# Fitting a minibinder to the helical face of a ParA family protein

A phenylalanine stands out on one helix of this target, a ParA family protein from Alphaproteobacteria, with leucines nearby and charged residues toward the edges of the site. The binder has 81 residues and meets this surface with its second and third helices. All structures and binding outcomes here come from computational prediction, not from measurement.

Target sequence: MAVAASSSVLAPRARVVVAATGKGGAGKTTSVACLAVYWARRGLKVCLIDADPNQTLARWHARGDVLREIPLTAEYDADALLPAIEDYAARCDVVVVDCAGFTSQSMLFAVGAADMVLIPAMTDEANLFEAARTQKLVRNASALTRRAIESRVLLCRVKRCAVAQHARQELQKLGLVVLDAQLNDRVAFQEASFFGTAPSVLQPKGAASGDIDLVGKELDALLWSQGKGN

Starting binder sequence: MSLAEQIAETLEELAEDLENALDTDDEDEIILKQFEFVPQYNEYKKEVKRNGGSSEGLNLIKYFRRRFDKIFKRFQEKFGR

Predicted structure:
């Protein structure tokens, strides 16, 4: 008669999502905050780590009541980052880590604990180049460490559909994996940031909330398999 | 040789490889070697803790951490980070 000591074999374990980009302003902190609210409103226990020394996520978190109910730790000492992730993973359903890119050590320490690296990118050439480089490095790190680390590019601040389609084609030609969903350039994201919340709270039926829902549903399928063997 | 000693030897080799790689132009290879070093460093910390946290083990943790910080700073300076 088997006793599942932590229930880890039979029960869902926490998922660690690391958001990282090589270009500032690409939508990283917006993506983290909005997805945290999405998961929390679906009843998951969400925990946040702000590992970016600029602490933009921590300031967003402090401004609003809704986001403040999601636990957050600010941790930019790379040596302390893995213990912080492990502590939250024991107590939450999803841990979201907002990392600085390769300008700090936080990425190097966090990727080793990640189930998913989310790579926000705008559609200009510099953003796409850095996103491609980041995904390639994560893929190689996954192979070197023999850990399954998924990564996906998330197109952000998309203004025109035709430009986004071109960006997707270019990334696909390079063998890169991009989410079908995207975050469009919408005033509602800026307004939500100002009030320390997410569009899903301010305008639950608005277009920005719809963007978040599509991204969230696509990530849910990747993080918590809907089918056999995935 | 103990498991902790084996990991420490691996860390020494990886640190040397990183220091040598810093003499090259291959930024991505240096990044990948850093990804290789970090898990071994974290495993060493766990093994030292499992063995009771001897002063020798704790000193080597600090040594490898500082050596890695110097490597990372050189990397940032070389590639304009």
């Amino acid at each position: 008669m088997a006793v599942a000591a932590s229930s880890s074999v039979l029960a869902p374990r926490a998922r660690v999502v690391v958001a990282a980009t090589g270009k500032g302003g690409a939508g990283k902190t917006t993506s983290v905050a909005c997805l945290a609210v999405y998961w929390a409103r679906r009843g998951l226990k969400v925990c946040l780590i702000d590992a970016d020394p600029n602490q933009t996520l921590a300031r967003w978190h402090a401004r609003g009541d809704v986001l403040r109910e999601i636990p957050l730790t600010a941790e930019y000492d790379a040596d302390a980052l893995l213990p912080a992730i492990e502590d939250y993973a024991a107590r939450c359903d999803v841990v979201v880590v907002d990392c600085a890119g390769f300008t700090s050590q936080s990425m190097l320490f966090a990727v080793g604990a990640a189930d998913m690296v989310l790579i926000p990118a705008m559609t200009d050439e510099a953003n796409l180049f850095e996103a491609a480089r980041t995904q390639k490095l994560v893929r190689n790190a996954s192979a070197l460490t023999r850990r399954a680390i998924e990564s996906r590019v998330l197109l952000c601040r998309v203004k025109r559909c035709a430009v986004a389609q071109h960006a997707r084609q270019e990334l696909q030609k390079l063998g890169l994996v991009v989410l079908d969903a995207q975050l469009n350039d919408r005033v509602a994201f800026q307004e939500a940031s100002f009030f320390g919340t997410a569009p899903s709270v301010l305008q639950p039926k608005g277009a920005a909330s719809g963007d978040i829902d599509l991204v969230g549903k696509e990530l849910d399928a990747l993080l918590w398999s809907q089918g056999k063997g995935n | 040789m103990s498991l902790a000693e084996q990991i420490a030897e691996t860390l020494e080799e990886l640190a040397e490889d990183l220091e040598n790689a810093l003499d090259t132009d291959d930024e991505d290879e240096i990044i990948l070697k850093q990804f290789e070093f970090v898990p071994q460093y974290n495993e060493y910390k766990k093994e030292v803790k499992r063995n009771g946290g001897s002063s020798e083990g704790l000193n080597l943790i600090k040594y490898f951490r500082r050596r890695f910080d110097k490597i990372f700073k050189r990397f940032q300076e070389k590639f304009g980070r």

Each trial alters the template, meaning the best design so far, and is compared with it. Changes carry forward only when the variant becomes the new template.

## Helix 2 and the hydrophobic patch

Trial 1 combines I31L, V38D and K46R, and predicted binding is greatly reduced. In the template, binder I31 rests on target L137, V38 on L108 and F109, and K46 forms a salt bridge with E86. The variant cannot be placed reliably. Burying aspartate against hydrophobic side chains is a likely cost, though the changes are not tested separately.

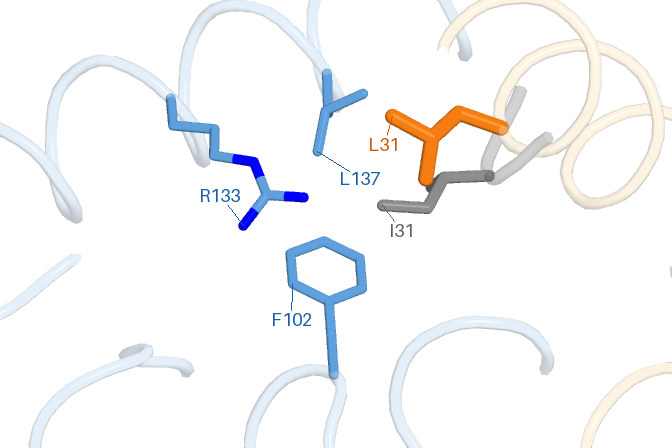
I31L near target F102, R133 and L137, with the variant laid onto the earlier pose, the old side chain in gray, the new in orange and target residues in blue. These views use one predicted model apiece and draw its polar contacts as dashes; the text goes by what most predictions agree on, which may be fewer bonds.

Trial 2 makes V38F alone, which is predicted to weaken binding severely. The binder's new ring still meets target L108 and F109, and L32 even gains a contact with A141, so the contacts do not explain the loss. Phenylalanine may simply be too bulky where valine fits.

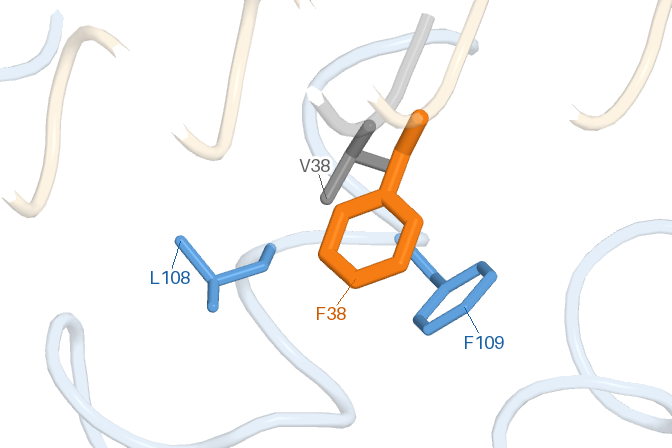
V38F beside target L108 and F109.

With D28E, F35N and R81E, trial 3 yields a poorer predicted binder. Binder F35 lies among target F102, L108, V111 and A141, and asparagine trades all that for a hydrogen bond to the L137 backbone. Binder E28 pairs with target K136 instead of R133, while E81 leaves the interface. Lost hydrophobic burial plausibly contributes.

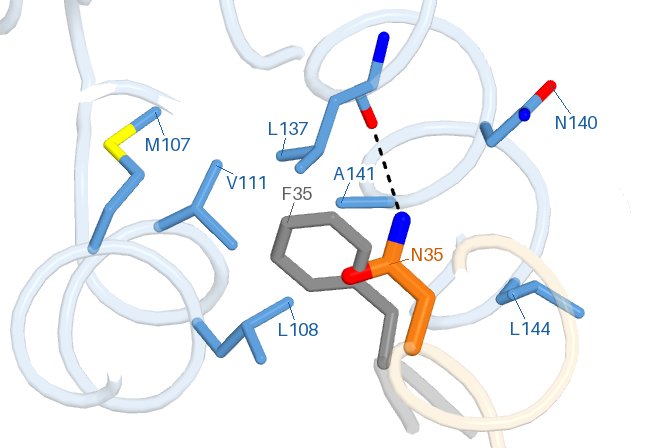
F35N among target residues including L108, V111, L137 and A141.

In trial 4, Q34R is predicted to diminish binding sharply. The binder's glutamine lies against target L108, whereas the arginine variant finds no dependable pose. A long, charged side chain probably suits this nonpolar neighbor badly.

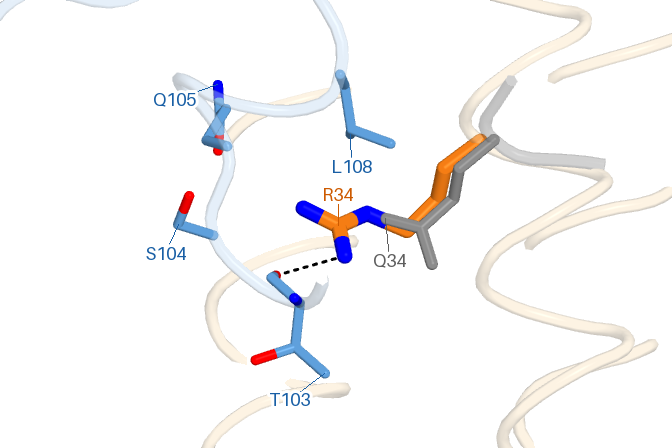
Q34R near target T103, S104, Q105 and L108.

Trial 5 brings Q34M, F35M and R65K, and the result is superior by the score, becoming the template. Binder M34 keeps the contact with target L108, now with a nonpolar side chain. M35 retains F102 and A141 but gives up L108 and V111. On helix 3, K65 stays against target D79 without arginine's hydrogen bond to Q105, and binder Y41 and K45 gain further contact with D79. Flexible methionines may settle more easily into the patch, but no single change can be credited.

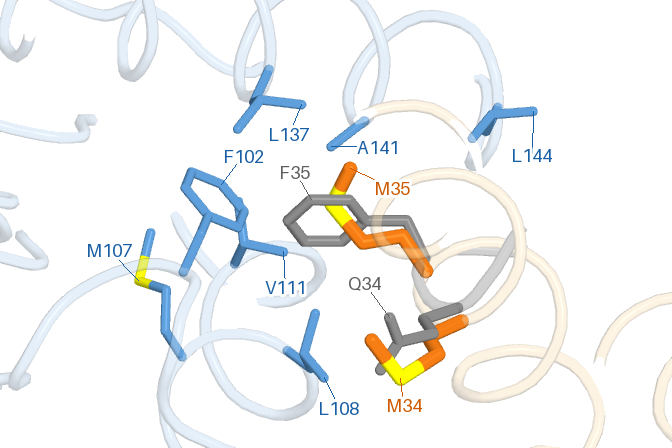
F35M and Q34M with target residues including F102, L108, V111 and A141.

L32F, M35N and V38H, together in trial 6, give a far poorer predicted binder. In the template, binder L32 touches target L137 and N140, M35 touches F102 and A141, and V38 covers L108 and F109. The variant has no trustworthy placement. Added bulk and polarity along this hydrophobic stripe are the likely trouble.

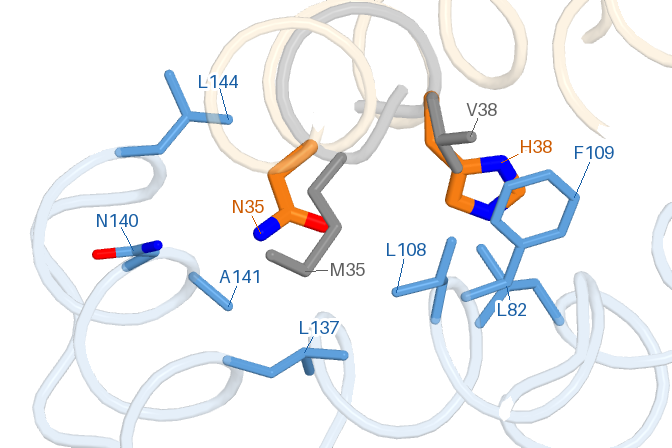
M35N and V38H facing target residues including L108, F109, L137 and A141.

## Helix 3 and the region around D79

Trial 7 tests K65M, which is predicted to strengthen binding and joins the template. The binder's lysine lies against target D79 without forming a salt bridge. Methionine keeps that contact and also reaches F109, while binder D28 loses touch with L137. Despite the nearby acid, position 65 seems to benefit more from covering the aromatic ring than from carrying a positive charge.

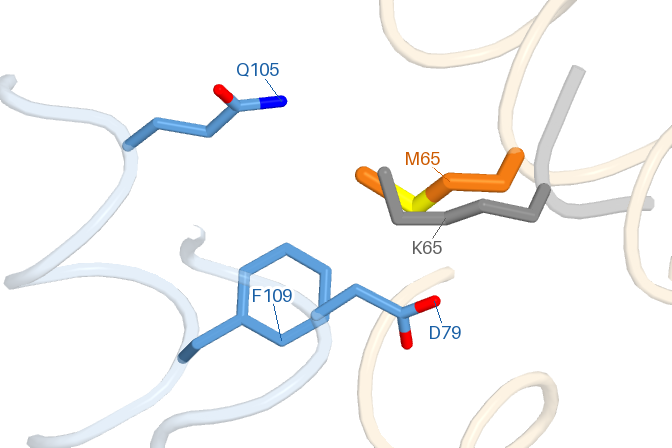
K65M with target D79, Q105 and F109.

After E36Y, K46A and R81N in trial 8, predicted binding is essentially unchanged. Binder Y36 touches target L144, as the glutamate does. Alanine removes the salt bridge to target E86, and N81 no longer sets a positive charge near R133. These edge interactions may matter little, or their effects may cancel.

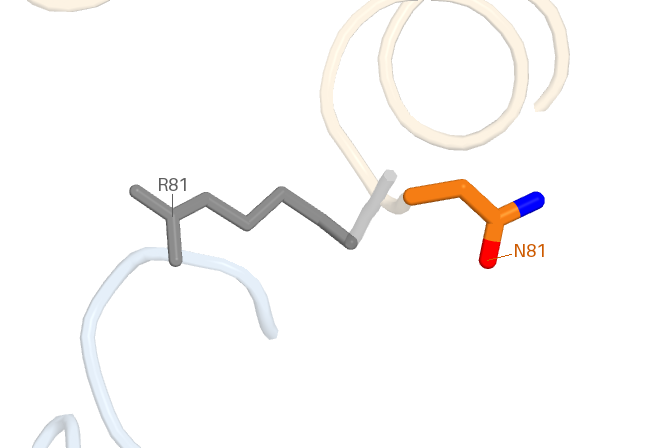
R81N, with the old binder laid onto the new pose and no target residue close enough to draw.

The F68N variant of trial 9 is markedly inferior by the score. Binder F68 lies across target Q105 and F109, and with asparagine there the complex cannot be modelled with confidence. A small polar side chain presumably leaves F109 poorly covered.

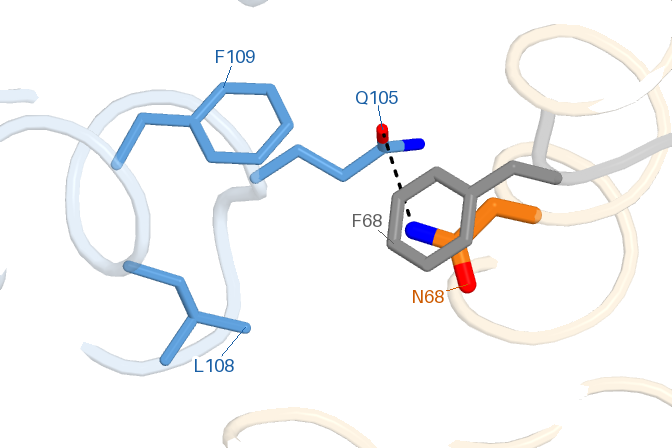
F68N near target Q105, L108 and F109.

Trial 10 joins Y41F, K45Y and F75M, which together are predicted to weaken binding greatly. Binder F41 still meets target F109 but lacks the hydroxyl that bonds to D79. Y45 lies on L82 and P83, abandoning lysine's salt bridge and backbone hydrogen bond with D79. Position 75 loses only a faint touch on T103. Hydrophobic contacts appear elsewhere, but they seem not to make up for stripping D79 of its polar partners.

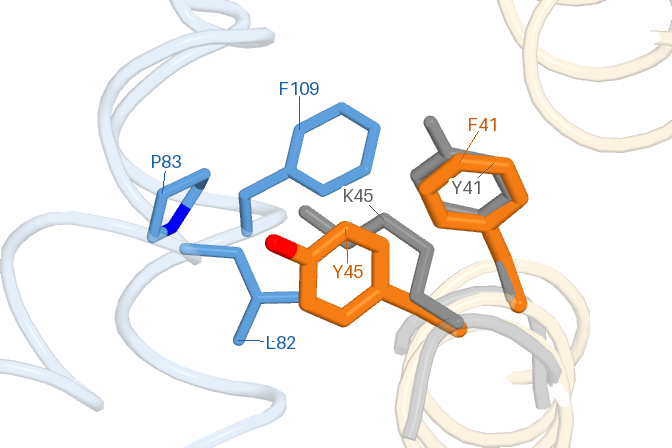
K45Y and Y41F near target L82, P83 and F109, with the old binder laid onto the new pose.

## The rim of the interface

For D28E, D69L and R81K in trial 11, predicted binding is much reduced. The longer acid at binder position 28 again switches from target R133 to K136. L69 merely grazes Q105, to which aspartate forms a hydrogen bond, and K81 makes no lasting contact. Either disrupted polar pairing could be responsible.

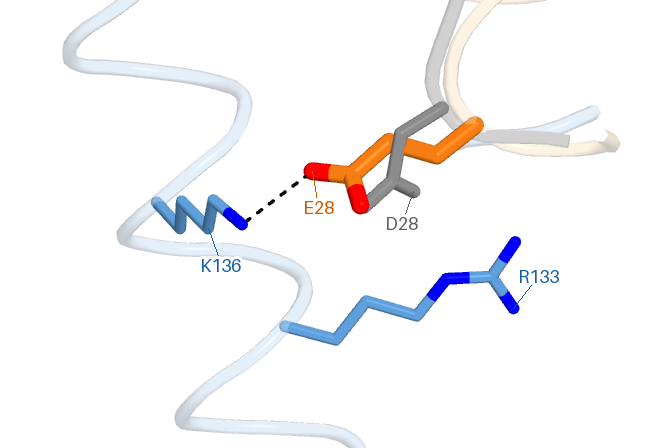
D28E with target R133 and K136.

Trial 12 reverses a charge with K73E and leaves predicted binding about the same. Neither side chain at this helix 3 position holds a contact with the target, which probably explains the indifference. Binder P39 picks up a contact with target T145, to no evident benefit.

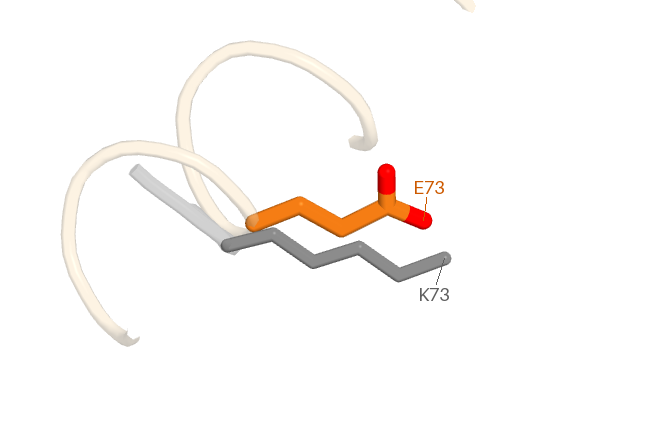
K73E, with no target residue close enough to draw.

The trio E29G, P39H and S55E in trial 13 is predicted to boost binding, and this variant becomes the template. Binder H39 reaches target T145, which proline does not steadily touch in the previous template. Positions 29 and 55 stay clear of the target, and the salt bridge from binder K46 to E86 is lost. Replacing proline may also regularize helix 2, although its share of the gain is not isolated.

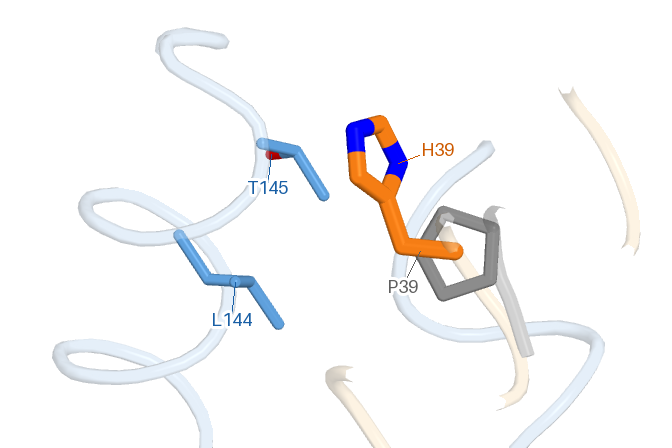
P39H beside target L144 and T145.

N51L, in trial 14, is level with the template by the score. This helix 2 position makes no persistent target contact as either residue, so the added hydrophobic surface apparently has nothing to cover.

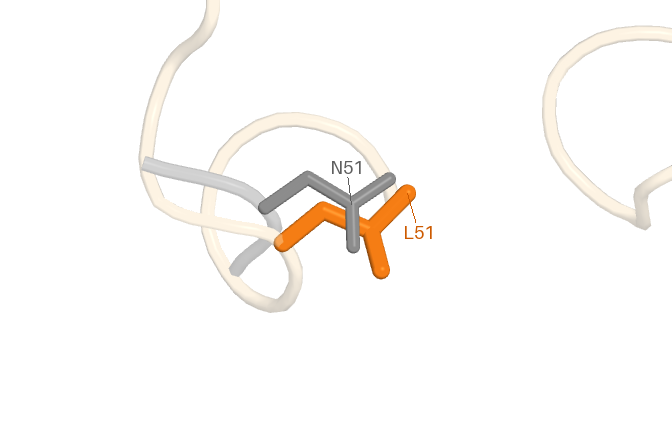
N51L, with no target residue near enough to show.

Trial 15 takes E36Y on its own, and predicted binding is again unchanged. Both binder side chains lean on target L144. The larger ring finds no additional partner, suggesting a tolerant edge position.

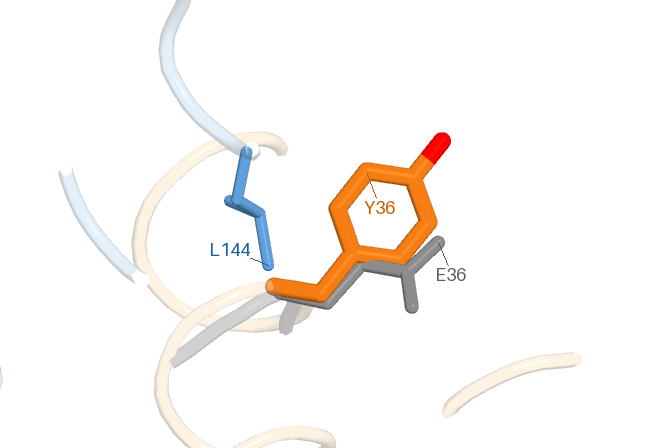
E36Y next to target L144.

## The surfaces around R133 and F109

Trial 16, with D28A, K46H and F68Y, is far inferior by the score. Alanine removes binder D28's salt bridge to target R133, while H46 gains a hydrogen bond to E86. Y68 keeps F109 but loses Q105. The central contacts shift too: binder I31 leaves L137, M35 leaves F102 and V38 leaves L108. The missing charge or the added hydroxyl may unsettle the fit.

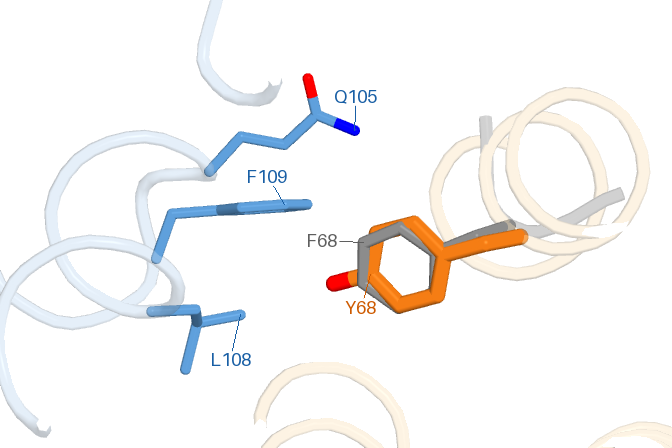
F68Y with target Q105, L108 and F109.

I31K, L32H and Y41F in trial 17 are predicted to diminish binding steeply. Binder K31 still touches target F102, but loses L137 and brings a positive charge close to R133, whose salt bridge with D28 disappears. H32 gives up L137 and only brushes N140, and F41 again cannot bond to D79. Charge repulsion, an uncovered leucine and the lost hydrogen bond could all contribute.

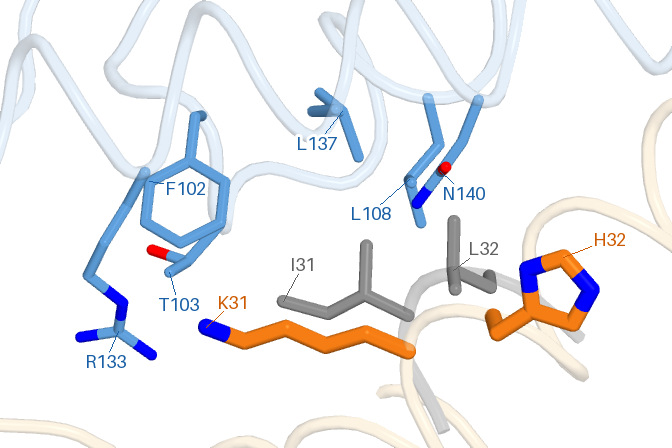
I31K and L32H among target residues including F102, R133, L137 and N140.

Trial 18 makes F68L, with predicted binding left much as it is. The binder's leucine loses target Q105 but still covers F109. Set beside the asparagine and tyrosine variants, this suggests that a fully nonpolar side chain matters more here than an aromatic ring.

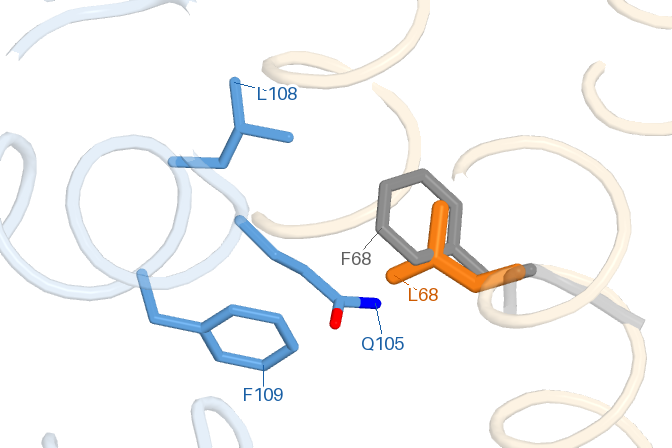
F68L near target Q105, L108 and F109.

## The whole interface

The best design comes from trial 13 and carries E29G, Q34M, F35M, P39H, S55E and R65M relative to the start. It is a far better predicted binder than the starting design, and its interface is modelled with confidence.

Final binder sequence: MSLAEQIAETLEELAEDLENALDTDDEDGIILKMMEFVHQYNEYKKEVKRNGGSEEGLNLIKYFMRRFDKIFKRFQEKFGR

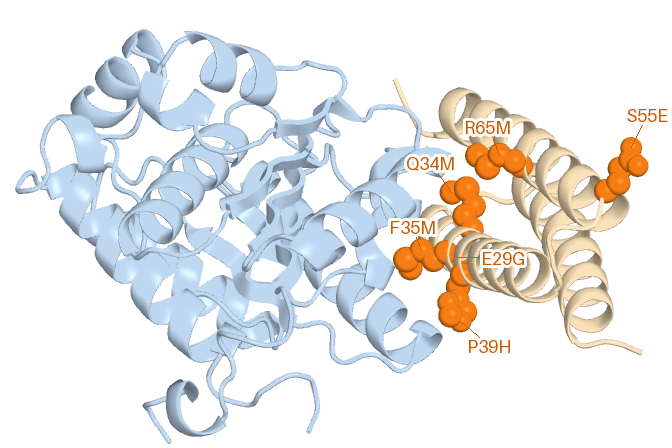
The final complex, with the target in pale blue, the binder in pale orange and side chains that differ from the start as orange spheres.

The predictions favor a nonpolar center of well-matched size. Target L108 and F109 are covered by binder M34, a compact V38, M65, and phenylalanine or leucine at 68. Binder I31, L32 and M35 extend that cover across target F102, L137 and A141, and H39 reaches T145.

Around this center, the predicted preference is to keep binder Y41 and K45 paired with target D79, D28 with R133, and D69 with Q105, though the evidence comes from combined changes. Binder positions 36, 51 and 73 tolerate the replacements tried, and the salt bridge to target E86 looks dispensable.

The clearest things to avoid, by these predictions, are arginine at binder position 34, a bulky ring at 38 and asparagine at 68. Combined changes also argue against polar or charged residues at 31, 32, 35 and 38, especially a positive charge next to target R133.